Client: The target is uridine kinase from Bacillota: MNMKKPIVLSISAVSGGGKTTIIEKLKEILPNSISLHFDEYDFDCPKEIIDWVQRGADYSEYILTPLIDDIKEIISSEKTLEWILLDYPFSYVKDDIGNYIDVSIFLDTPLDVAMSRRLLRDHENSLNKDILDDIRCYLNYGRVCYLEMLKTVKPTCDLVIEGNQVQDKIIQEILDYLDKQMLG

The starting minibinder is: SAEEIMRLAYERLKEDYPEFRGILEVLGPEGFVDLYLDGDPEAIEEAYFEAIGSSGSSESRKEFRRALREIRRQQRRLVWRLQREEEEQ

Consultant: All the structures and binding outcomes here are computed predictions, with no measurements behind them.

Client: Is binding lost with E63R?

Consultant: No, it's predicted to be preserved. Position 63, in the binder's helix 5, has no lasting contact with the target as either glutamate or arginine, which may be why reversing its charge matters so little. The starting design remains our reference.

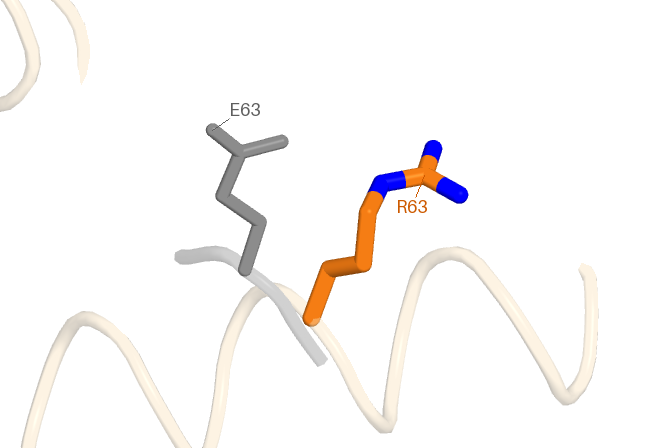
The E63R swap, with the old side chain gray and the new one orange; target residues are blue in the close-ups, though none is near enough to appear here. The close-ups each come from a single predicted structure, whose polar contacts are dashed; the text counts only contacts that most of the models share.

Client: Suppose R81F were introduced into the binder. What would happen to its binding?

Consultant: Probably little change, by the prediction. Arg81 in helix 5 lies against the target's Met182, Leu183 and Gly184, and phenylalanine keeps Met182 and Leu183. These greasy neighbors seem equally content with arginine's hydrocarbon stem or a ring. The swap is not kept.

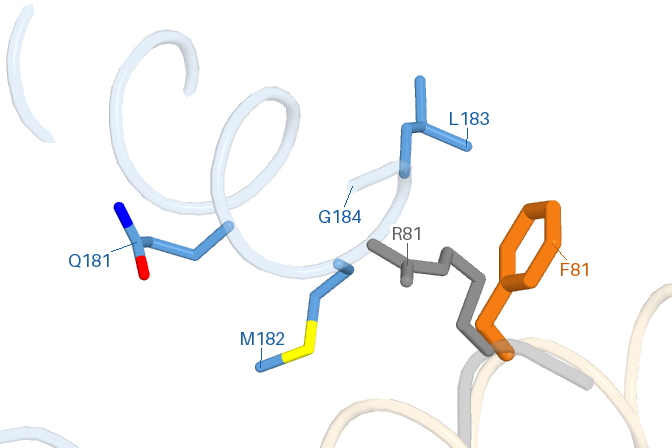
R81F beside the target's Gln181, Met182, Leu183 and Gly184.

Client: Rank R69Q against the reference: which binds the target more strongly?

Consultant: The mutant is predicted to be stronger. Arg69 in helix 5 forms a salt bridge with the target's Asp95, whereas glutamine rests against the target's Asn99 and hydrogen-bonds to it. A shorter, neutral amide may fit this polar spot better, even at the cost of a charge pair. The R69Q mutant becomes the reference.

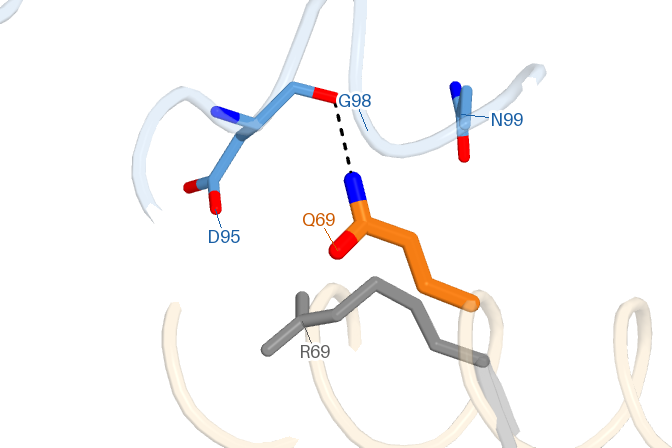
R69Q with the target's Asp95, Gly98 and Asn99.

Client: Would P41I tighten or loosen the grip on the target?

Consultant: Neither, in the prediction. Pro41 in the binder's helix 4 only grazes the target's Asn99, and so does isoleucine, so it probably buries little new surface. The binder's Arg77 picks up a hydrogen bond to the target's Gln181 without evident benefit. Pro41 stays.

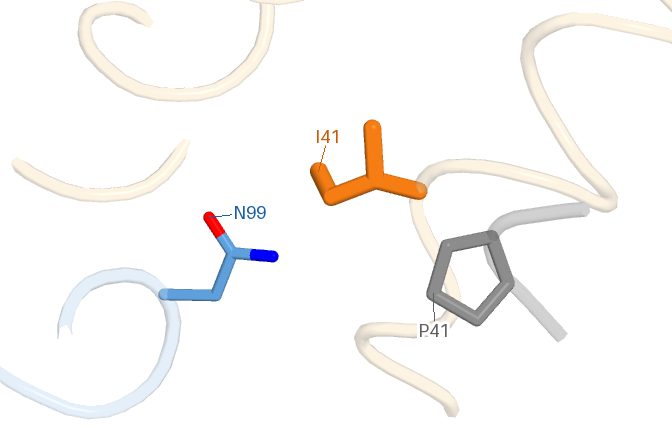
P41I near the target's Asn99.

Client: Is the G39P mutant a stronger binder than the reference?

Consultant: No, they are computed to be equivalent. Neither residue at this binder loop position engages the target steadily. Nearby, the binder's Leu37 gains contact with the target's Met3, while its Asp38 loses a salt bridge to the target's Lys5. Those shifts may offset each other, and Gly39 stays.

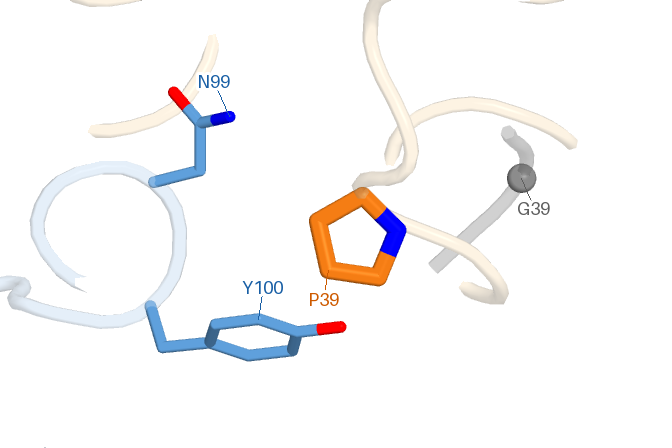
G39P with the target's Asn99 and Tyr100, the old binder overlaid on the new pose.

Client: Assuming the M6Y mutant were built, would it beat the reference at binding the target?

Consultant: Probably not; it is expected to fall short. Met6 in the binder's helix 1 nestles against the target's Met3. With tyrosine, the binder can't be placed reliably, so its new contacts are unknown. A rigid ring may fit poorly where a flexible chain sits. Met6 stays.

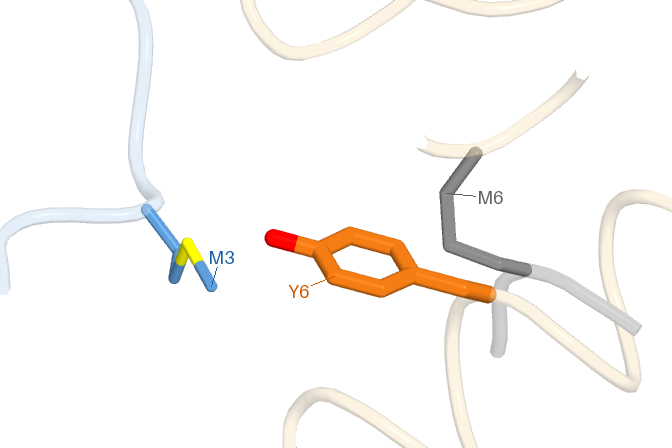
M6Y next to the target's Met3.

Client: Is binding lost with R76Y?

Consultant: Yes, predicted binding declines sharply. Arg76 in helix 5 leans on the target's Asp102 and forms a salt bridge with it. The mutant has no trustworthy bound arrangement, so I can only infer that a bulky, uncharged ring suits this acidic neighbor badly. The reference stands.

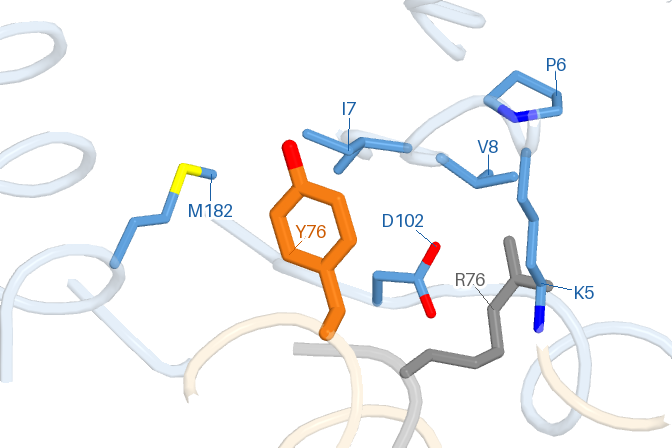
R76Y among target residues including Lys5, Ile7, Asp102 and Met182.

Client: Suppose E3D were introduced. What would happen to binding?

Consultant: Little change is expected. Glu3 in the binder's helix 1 has no persistent target partner, nor does aspartate, which carries the same charge on a shorter side chain. The swap is set aside.

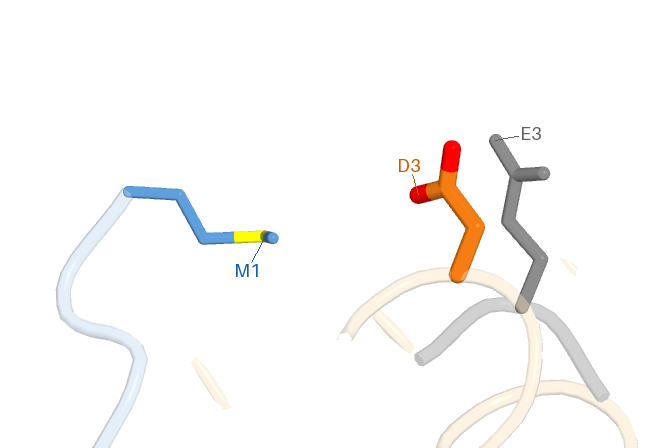
E3D with the target's Met1.

Client: Rank L37Y against the reference: which binds more strongly?

Consultant: The reference does, as modelled. Leu37 in the binder's helix 3 touches the target's Met1, and tyrosine reaches both Met1 and Met3. However, the binder's Asp38 loses its salt bridge to the target's Lys5, and its Trp80 loses contact with the target's Trp83. The larger ring may gain local contact by unsettling the wider fit. Leu37 stays.

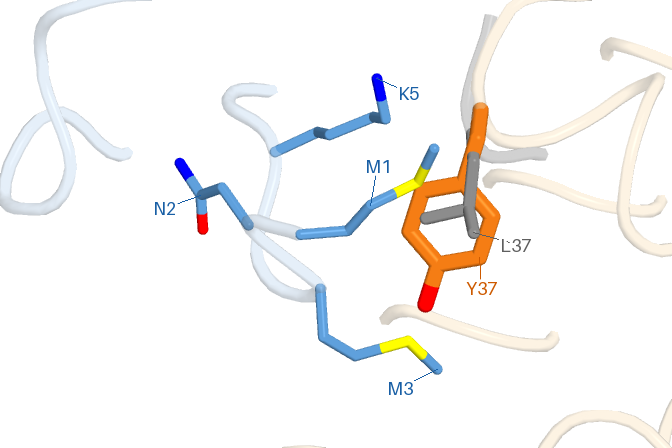
L37Y beside the target's Met1, Asn2, Met3 and Lys5.

Client: Would W80F tighten or loosen the grip?

Consultant: Tighten it greatly, according to the prediction. Trp80 in helix 5 sits against the target's Ile7, Trp83 and Leu183. Phenylalanine keeps these and adds Glu82 and Met182, suggesting that the smaller ring settles better into this largely hydrophobic patch. The binder's Arg77 also gains contact with the target's Val103 and a hydrogen bond to Gln181, although the binder's Arg76 gives up its salt bridge to the target's Asp102. This mutant, carrying R69Q and W80F, is the new reference.

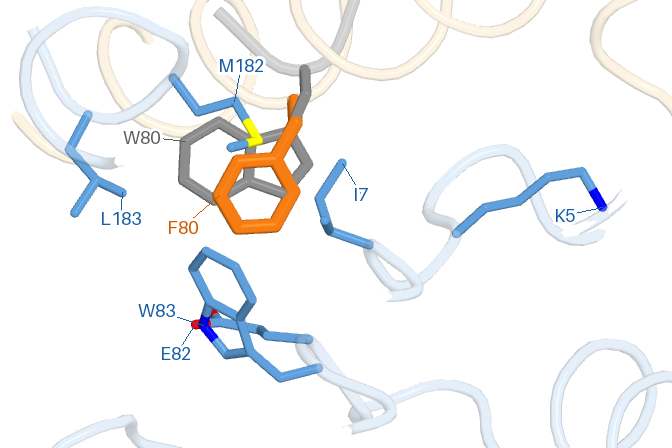
W80F among target residues including Ile7, Glu82, Trp83, Met182 and Leu183.

Client: Is the R77I mutant a stronger binder than the reference?

Consultant: No, it is predicted to be weaker. Arg77 in helix 5 forms a salt bridge with the target's Asp158, hydrogen-bonds to Gln181 and the Asp102 backbone, and lies along Val103 and Met182. Isoleucine retains only Met182. The binder's Arg73 finds new hydrogen bonds to the target, but these apparently don't make up for the missing reach and charge. Arg77 stays.

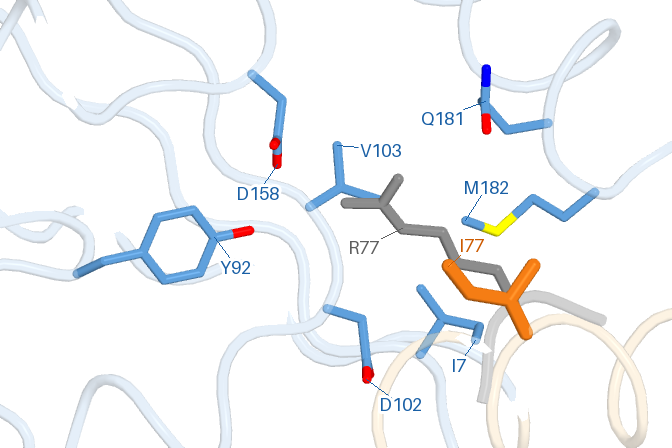
R77I with target residues including Asp102, Val103, Asp158, Gln181 and Met182.

Client: Assuming the Q69R mutant were built, would it beat the reference?

Consultant: Probably not; it is computed to fall far short. In this reference, the binder's Gln69 hydrogen-bonds to the target's Asp95 and Asn99. The restored arginine merely touches Asn99, without its earlier salt bridge. The binder's Arg72 also loses its links to the target's Tyr100, Ile101 and Asp102. Glutamine thus comes out ahead with either ring at position 80, perhaps because its compact amide fits here better, and it stays.

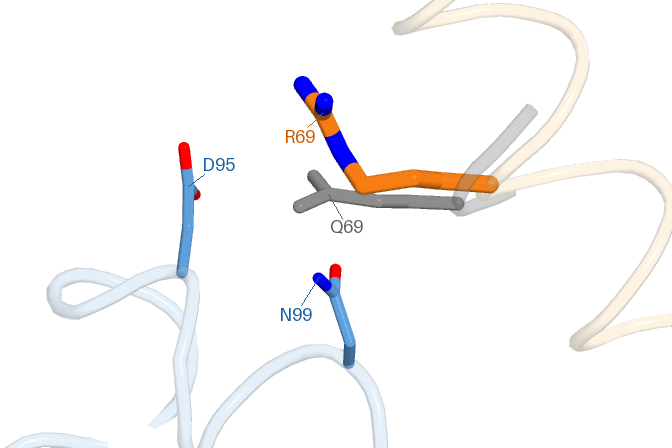
Q69R beside the target's Asp95 and Asn99.

Client: Is binding lost with R77P?

Consultant: Yes, modelled binding declines steeply, and no dependable complex emerges. Proline cannot supply arginine's salt bridge to the target's Asp158 or its side-chain hydrogen bonds. It also lacks the backbone NH that a helix relies on, so it may distort helix 5, which could explain why it fares worse than isoleucine. The reference is unchanged.

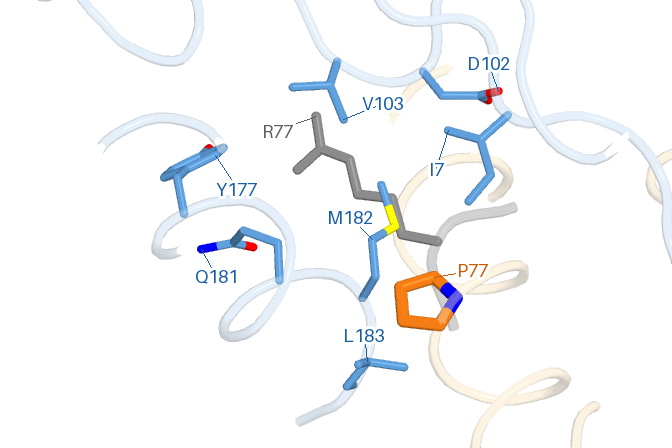
R77P with target residues including Asp102, Val103, Gln181 and Met182.

Client: Suppose F80V were introduced. What would happen to binding?

Consultant: It is predicted to weaken considerably. Valine still meets the target's Ile7 and Met182, but loses the contacts that the binder's Phe80 makes with the target's Glu82, Trp83 and Leu183. Together with tryptophan, this suggests a preferred size: valine seems too small to cover the patch, and tryptophan too large to sit well. Phe80 stays.

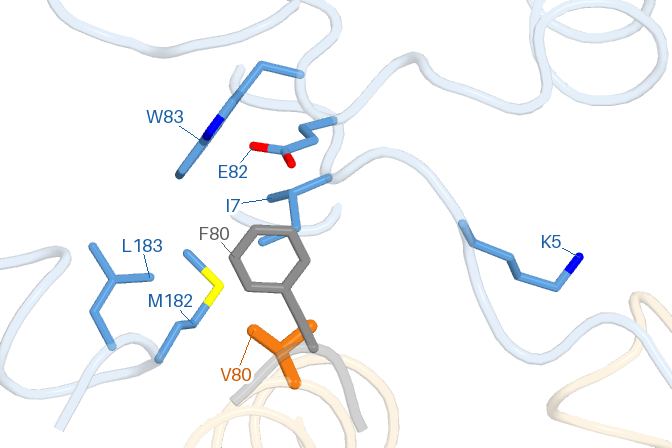
F80V among target residues including Ile7, Glu82, Trp83, Met182 and Leu183.

Client: Rank R84A against the reference: which binds more strongly?

Consultant: The reference, by a wide predicted margin. Arg84 in helix 5 forms a salt bridge with the target's Glu82 and rests on Leu183, while alanine holds on to neither. The binder's Arg72 also lets go of the target's Tyr100, Ile101 and Asp102. Length and charge may both matter here, but this swap removes them together. Arg84 stays.

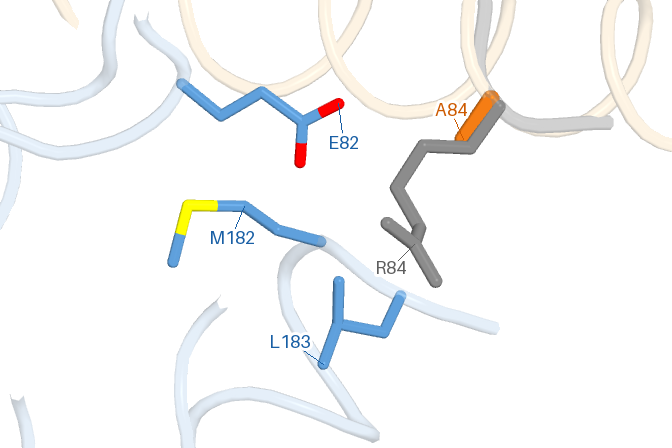
R84A with the target's Glu82, Met182 and Leu183.

Client: Which design is best overall?

Consultant: The one carrying R69Q and W80F. It is predicted to bind far better than the start, and its interface is modelled with confidence. Its sequence is: SAEEIMRLAYERLKEDYPEFRGILEVLGPEGFVDLYLDGDPEAIEEAYFEAIGSSGSSESRKEFRRALQEIRRQQRRLVFRLQREEEEQ

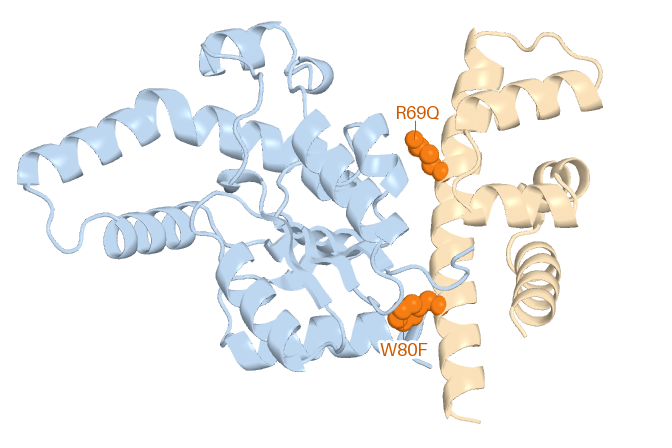
The whole final complex, with the target pale blue, the binder pale orange and the side chains changed by R69Q and W80F as orange spheres.

Client: What does this target want from a binder?

Consultant: The predictions favor an interface carried mainly by the binder's helix 5. At position 80 they favor phenylalanine, which appears the right size for the target's Ile7, Trp83, Met182 and Leu183. At 69 they prefer glutamine's neutral amide, facing the target's Asp95 and Asn99. Long, positive side chains suit the neighboring acidic sites: the binder's Arg76 lies against the target's Asp102, and its Arg77 and Arg84 pair with the target's Asp158 and Glu82, respectively. The binder's Arg72 also pairs with that Asp102, though no swap tests it directly.

Beside the target's Met1 and Met3, the predictions favor keeping the binder's nonaromatic, hydrophobic Met6 and Leu37. They argue against tyrosine at binder positions 6, 37 and 76, arginine at 69, isoleucine or proline at 77, valine or tryptophan at 80, and alanine at 84. The swaps tried at 3, 39, 41, 63 and 81 make little predicted difference, so those positions look more forgiving.